Scientist: A tryptophan in a loop stands out at this site on our target, large ribosomal subunit protein eL22 from Eumetazoa.

The target sequence is: MAPVKSKKASKKKSTLTFNIDCTHPVEDGIMKVDDLKNFLLSKIKVNNKLNNLDQITLEAAKNKISLVSEKPFSKRYLKYLTKKYLKKNNLRDWLRVVASSHTDYELRYFQINNDDDEENDDNE

The starting design, a 75-residue minibinder, is: SIKELIKKARRTIRILRKMIKHYGKLEKEVEESDGDSEENKEKKMKMEQIEKFIEKFLEKLEELIKEIFKLMAAQ

Predicted complex (target, then binder):
């Protein structure tokens, strides 16, 4: 009888889930969530060709991108790729990638509600 | 609700103001510099994108205003 490995010590292989909320720019018509999804798929594949990316699932639903990874994956790398997408599409003048929770990002317009140009956009 | 539509319209107007302001800044910069530089070419491309965005936000604002009036008339 093999003791203790049934204590789910191997469950350290937990699934990582990260989200990017694109609701505002998508509803405003200045970007499409599927364009971002395809960009991420092409960039992750290129950078991790040997990994085959079968450990990573990207879904686009309700103007959000969900990335599910069965292997270690950096939230910061996801932010980096998202910023590259915004730069490629000339959206960096309007949008920044903001951490909305421990696992989530949001595409947010630069501070428009108060007509104020000062903000802490390097909070992540 | 009408309250929510008004909030969306105000947000749309604030975004439009920023885009129009940025367009005007780029336009002035292009006019004041020698027109053949690569920097001016990039600015003109950004201006073209802003024009398209302004059109999209103006369409959104028009639809919001129409819906607000429709709900007000139904009361």

What kind of evidence do we have?

Colleague: Every structure is computed, and every verdict on binding comes from a prediction about the interface, with nothing measured.

Scientist: The first trial makes the binder swaps H22T, K46E, F57V and K66R. What happens?

Colleague: H22 touches target W94, K46 pairs with target D93, F57 rests on target D28 and I30, and K66 has no regular partner. The set is predicted to impair binding severely, leaving no reliable pose. Shrinking F57 and putting a negative charge near D93 could both contribute.

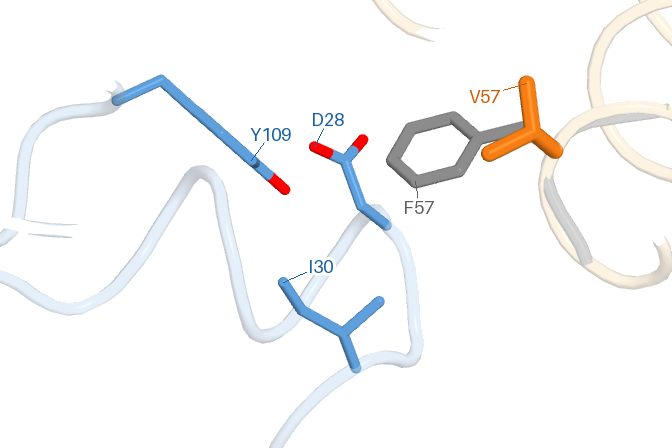
F57V laid onto the earlier pose, with the old side chain gray, the new one orange, and target D28, I30 and Y109 blue. Throughout, dashed lines are the polar contacts of just the one model drawn; the text counts only contacts that most of the models share.

Scientist: What about K18R, Q49M and K60L?

Colleague: K18 touches target I112, Q49 hydrogen-bonds to the target backbone at N89 and N90, and K60 forms a salt bridge with target D28. This scores far below the start and cannot be placed with confidence. Methionine and leucine cannot make those polar links, which may be why.

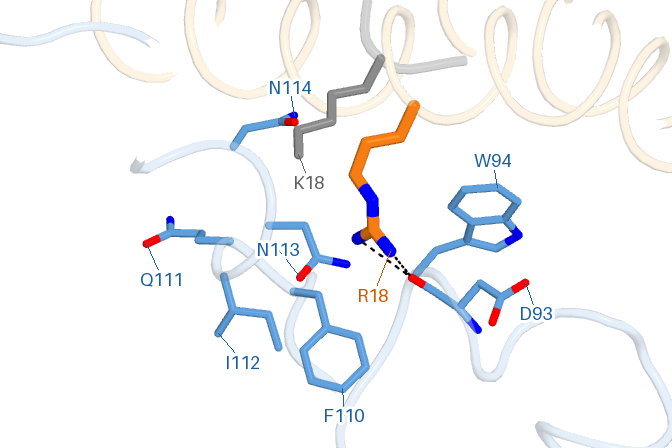
K18R near target W94, F110 and I112.

Scientist: And K18M with K60N?

Colleague: These replace the same lysines, at target I112 and D28. The pair is predicted to improve binding and becomes the running best. M18 lies against target W94 and F110, N60 hydrogen-bonds to the backbone of D28, and binder R11 gains contact with target Y109. Flexible, nonpolar methionine plausibly suits the aromatic rings, though either swap could be responsible.

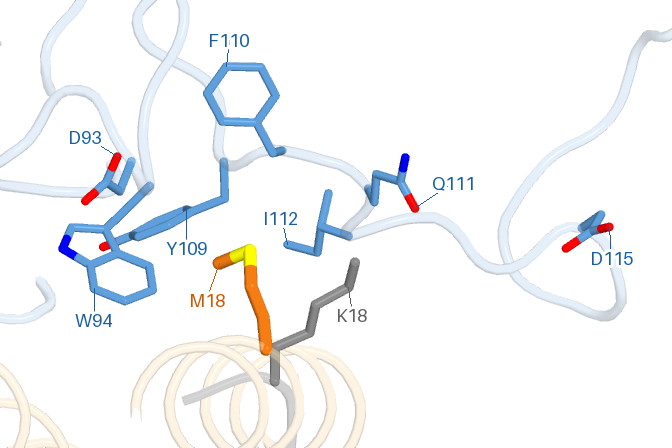
K18M near target W94, F110 and I112.

Scientist: From there, how do R14H, H22M and I50F fare?

Colleague: R14 lies along target I112 and N114, while H22 and I50 meet target W94. The predicted effect is negative. H14 bonds to the backbone of target Q111, and M22 and F50 both touch target D93 and W94, but binder I15 loses I112. Extra bulk around the tryptophan may disturb the fit.

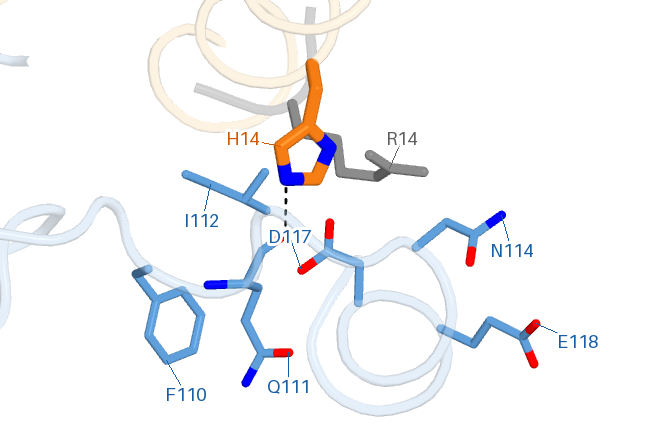
R14H beside target Q111, I112 and N114.

Scientist: Suppose the first helix takes R10Q, R11V, R14E and M18F.

Colleague: R10 pairs with target D117, and R11 with target D28 while also contacting H24 and Y109. R14 touches target I112 and N114, and M18 target W94 and F110. This is expected to hurt badly, and no dependable pose emerges. Losing these arginines probably weakens attraction to the target's acidic residues.

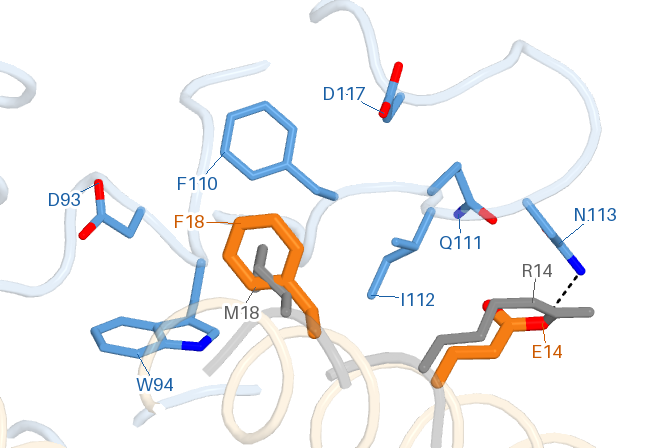
M18F and R14E near target W94, F110, I112 and D117.

Scientist: What do K25R and F57M do?

Colleague: K25 has no lasting contact, while F57 covers target D28, I30 and Y109. The variant scores below the running best. R25 finds no partner and M57 keeps only D28, suggesting that the broad ring spans a surface methionine cannot.

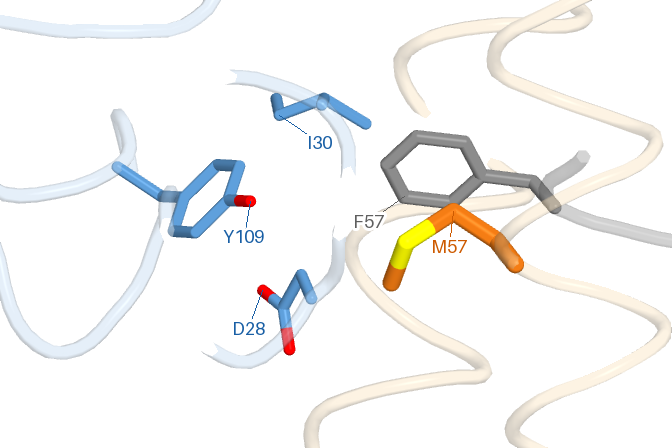
F57M beside target D28, I30 and Y109.

Scientist: How about R14M, I50L and N60P?

Colleague: R14 meets target I112 and N114, I50 target W94, and N60 the backbone of target D28. The predicted effect is strongly negative, with no trustworthy pose. Proline is a natural suspect, since it lacks asparagine's hydrogen-bonding amide and tends to break helices.

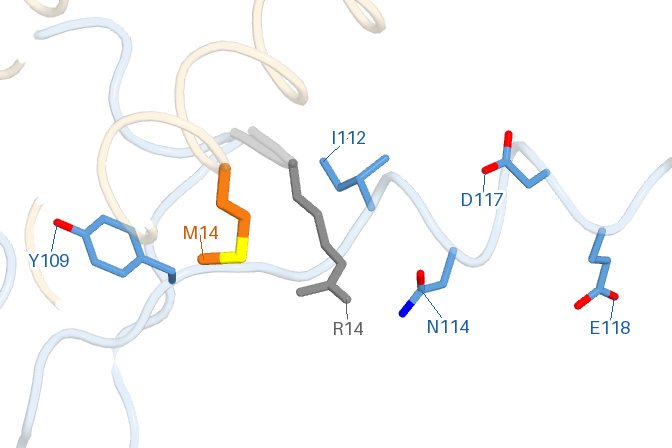
R14M near target I112 and N114.

Scientist: And K28R with F53Y?

Colleague: Binder K28 makes no steady contact, whereas F53 sits among target I30, L91 and W94. The pair is expected to hurt. R28 stays unengaged, and Y53 keeps the ring's contacts while adding a hydrogen bond to the backbone of target N89. The contacts don't explain the decline.

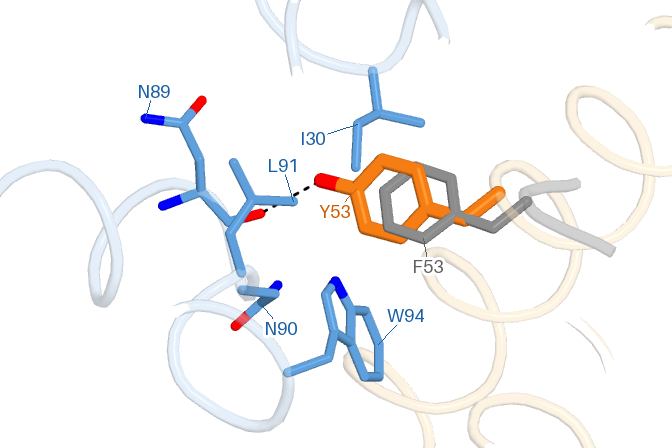
F53Y among target I30, N89, L91 and W94.

Scientist: What if the second helix takes F53I and F57K?

Colleague: Between them, these rings cover target D28, I30, L91, W94 and Y109. Replacing them is predicted to impair binding greatly, and the binder's placement becomes uncertain. A smaller side chain and a charged one probably leave this largely nonpolar patch poorly covered.

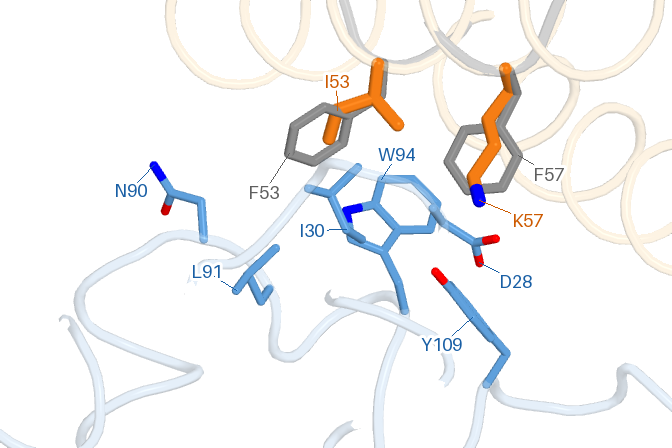
F53I and F57K laid onto the earlier pose, with target D28, I30, L91 and W94.

Scientist: Where do R14L and F57M land?

Colleague: R14 contacts target I112 and N114, and F57 target D28, I30 and Y109. This trial scores below the running best. L14 retains just I112 and M57 just D28. Both trials with F57M lose the same contacts, which points toward that swap without isolating it.

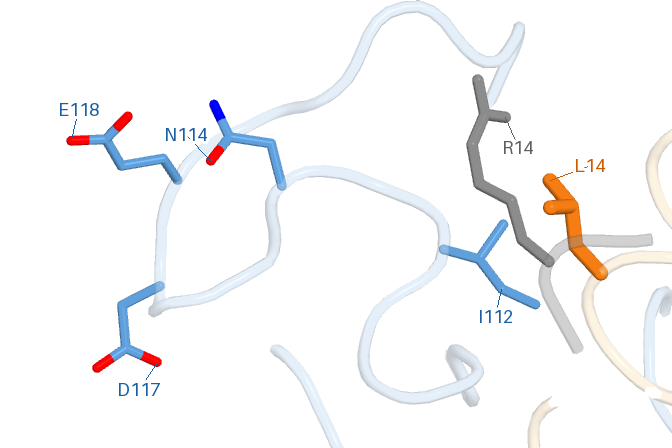
R14L beside target I112 and N114.

Scientist: What comes of M18L and F53W?

Colleague: M18 leans on target W94 and F110, and F53 on target I30, L91 and W94. The predicted effect is negative. L18 keeps W94 but trades F110 for target I112, while W53 keeps the same neighbours. Branched leucine may reach F110 less easily, or the larger ring may fit less comfortably.

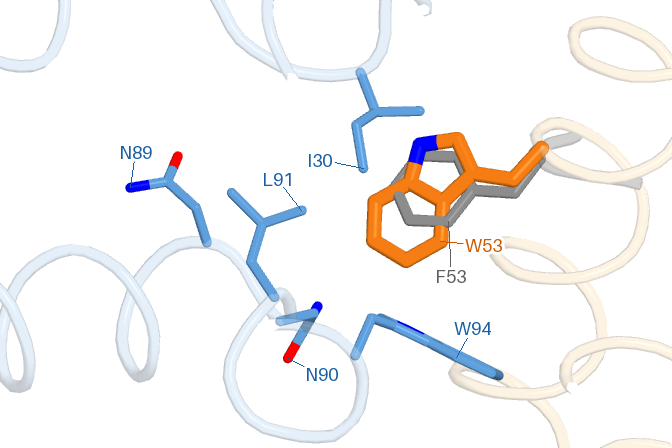
F53W among target I30, L91 and W94.

Scientist: Consider H22T, G24L, I50V and F53Y together.

Colleague: H22, I50 and F53 all touch target W94, with F53 also on target I30 and L91. Binder G24 has no regular partner. The set is expected to help, and all four swaps enter the running best.

The pose shifts. T22 and V50 stay on W94, T22 hydrogen-bonds to target D93, and Y53 adds its bond to the backbone of target N89. Binder K46 and Q49 gain contacts around target N89 and N90, while binder R11 and I15 lose their packing against target H24 and I112, respectively. Since F53Y also appears in a losing trial, smaller neighbours may be what lets tyrosine settle in.

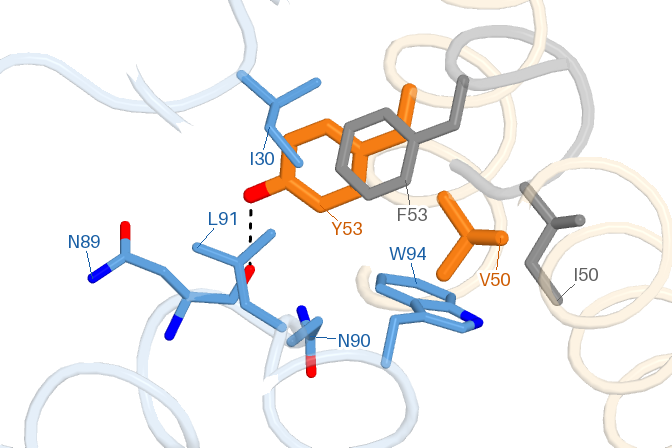
F53Y and I50V near target I30, N89, L91 and W94.

Scientist: On that design, what about K25R and N60K?

Colleague: K25 is unengaged, and N60 bonds to the backbone of target D28. The variant scores far below the running best. R25 and K60 form salt bridges with target D93 and D28, respectively, but binder K56 loses target G29 and I30. Shorter asparagine may hold that loop closer, so new salt bridges need not mean a better interface.

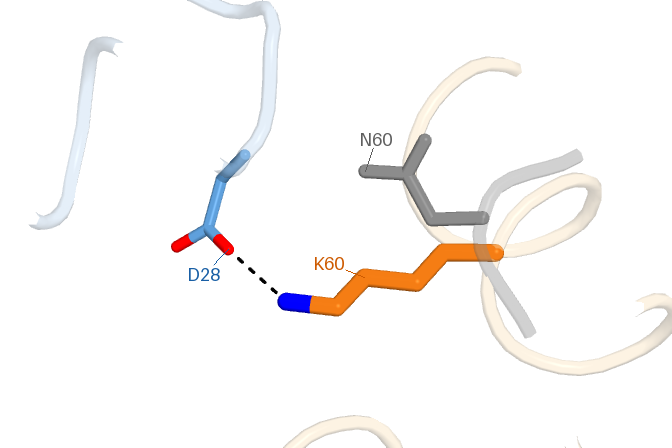
N60K beside target D28.

Scientist: And R11K with V50P?

Colleague: R11 pairs with target D28 and touches Y109, while V50 meets target W94. This is expected to hurt considerably. The binder moves, K11 only grazes target H24, Y109 and D116, and P50 touches target N90 instead of W94. Binder Q49 gains a bond to target N89, but a distorted helix and the lost salt bridge could outweigh it.

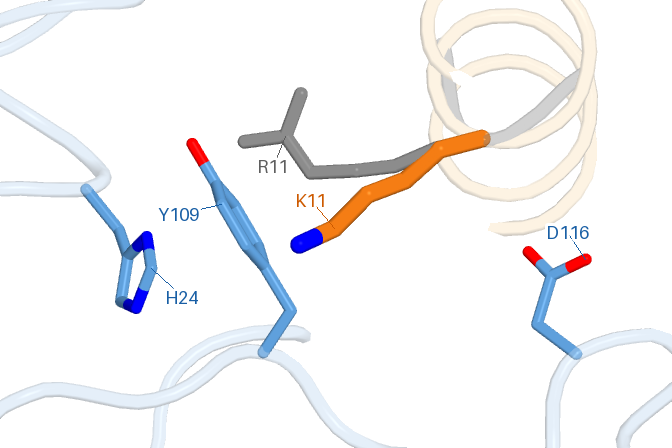
R11K with the old binder laid onto the new pose, near target H24, Y109 and D116.

Scientist: How do Q49M, Y53H and F57L compare?

Colleague: Q49 engages target N89 and N90, Y53 target I30, N89, L91 and W94, and F57 target D28, I30 and Y109. The predicted effect is sharply negative. In a shifted pose, M49 touches N90 without a hydrogen bond, H53 loses W94 and N89, and L57 keeps only D28. Binder N60 gains packing against D28, but T22 loses its bond to target D93. The central patch seems to be left underfilled.

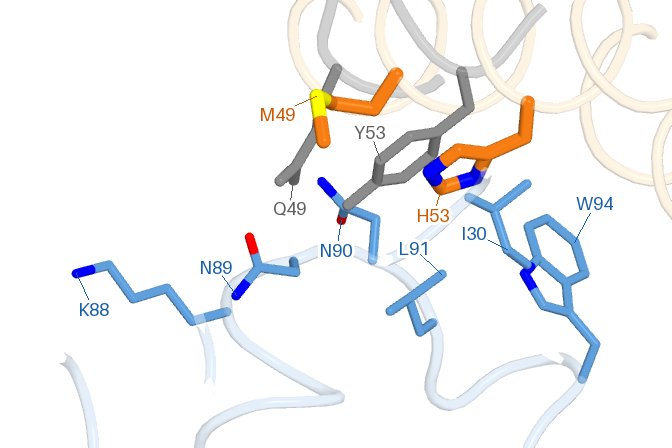
Y53H and Q49M near target I30, N89, N90, L91 and W94.

Scientist: What happens with K8E, K46Q and K56I?

Colleague: K8 has no steady partner, K46 touches target N90 close to the positive target K87, and K56 lies on target G29 and I30. These swaps are predicted to improve binding and are carried forward. Q46 keeps N90 without the like charge, and I56 covers the same residues with a nonpolar side chain. Either could explain the gain. E8 sits near the negative target D28, so it may simply be tolerated.

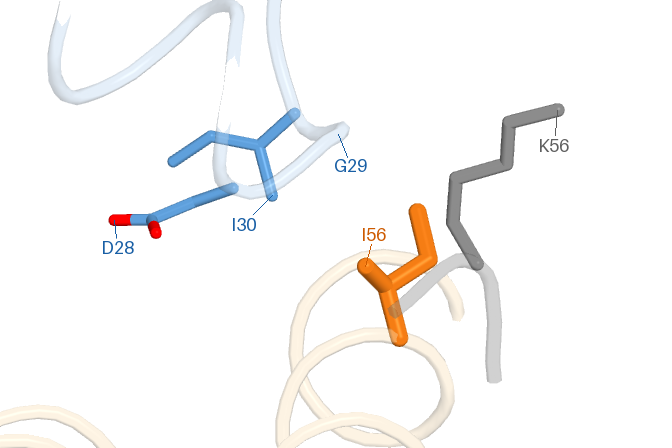
K56I beside target D28, G29 and I30.

Scientist: Then M19Y, V50M and N60K?

Colleague: M19 touches target I30 and W94, V50 also meets W94, and N60 bonds to the backbone of target D28. This scores far below the running best, without a credible pose. Crowding around the tryptophan is one possible cause, and giving up the asparagine is another.

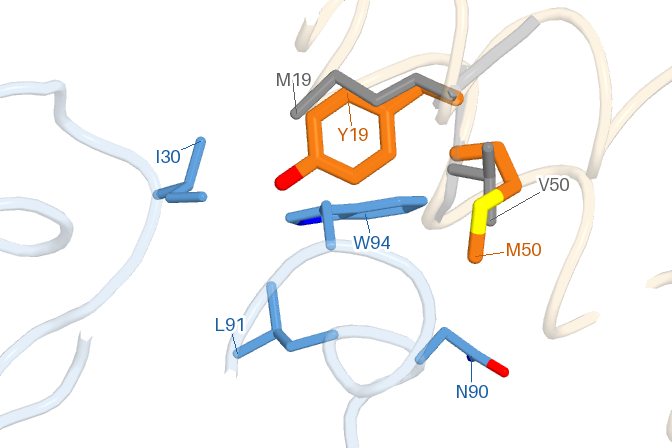
M19Y and V50M laid onto the earlier pose, with target I30, L91 and W94.

Scientist: What about K25R and E63R?

Colleague: Neither original residue contacts the target consistently. The predicted effect is about neutral, so the running best stays. R25 forms a salt bridge with target D93 and R63 remains free. Water may compete for those charges, leaving little net benefit. This also makes N60K the likelier culprit in its earlier pairing with K25R.

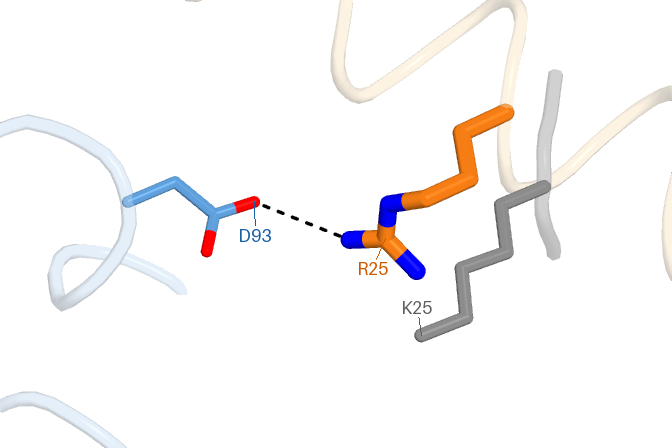
K25R beside target D93.

Scientist: And K3R, R11Y, I15D and F57H?

Colleague: K3 and R11 have no steady contacts in this design. I15 rests on target Y109, and F57 on target D28 and I30. The set is predicted to impair binding severely, and the pose is unresolved. Putting aspartate against an aromatic ring and a more polar ring against I30 could both be costly.

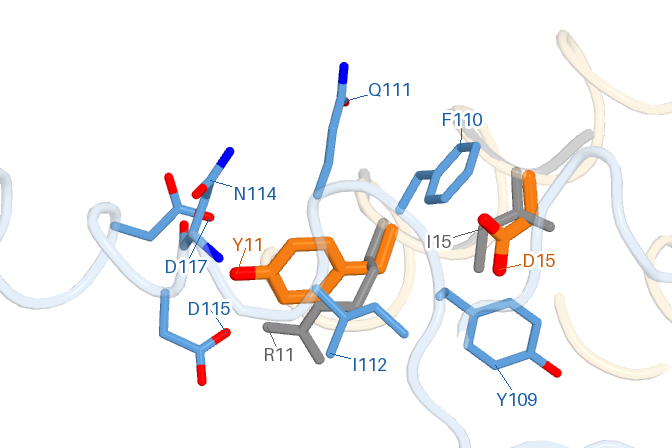
R11Y and I15D laid onto the earlier pose, with target Y109, F110 and I112.

Scientist: Which design is best overall?

Colleague: The one carrying K8E, K18M, H22T, G24L, K46Q, I50V, F53Y, K56I and K60N. It scores far above the start, and its interface is predicted with confidence.

Its sequence is: SIKELIKEARRTIRILRMMIKTYLKLEKEVEESDGDSEENKEKKMQMEQVEKYIEIFLENLEELIKEIFKLMAAQ

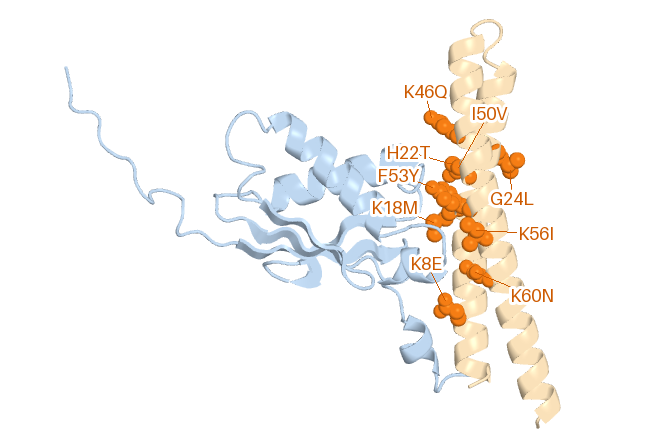
The whole final complex, with the target pale blue, the binder pale orange, and side chains that differ from the start as orange spheres.

Scientist: So what does this target want from a binder?

Colleague: The swaps come in groups, so individual preferences are inferences. The predictions favor surrounding target W94 with modest side chains: methionines at binder positions 18 and 19, valine at 50, and threonine at 22, which also bonds to target D93. They favor aromatic rings over target I30, with phenylalanine at 57 and, alongside those smaller neighbours, tyrosine at 53. Binder I15 and I56 extend the nonpolar contact to target Y109 and G29.

At the edges they favor neutral amides, with binder Q46 and Q49 at target N90 and N60 at the backbone of target D28, and they favor keeping binder R14, which bonds to target Q111. They disfavor prolines in the second helix, extra bulk around W94, smaller or charged replacements for the central rings, and trading a close fit for an added salt bridge.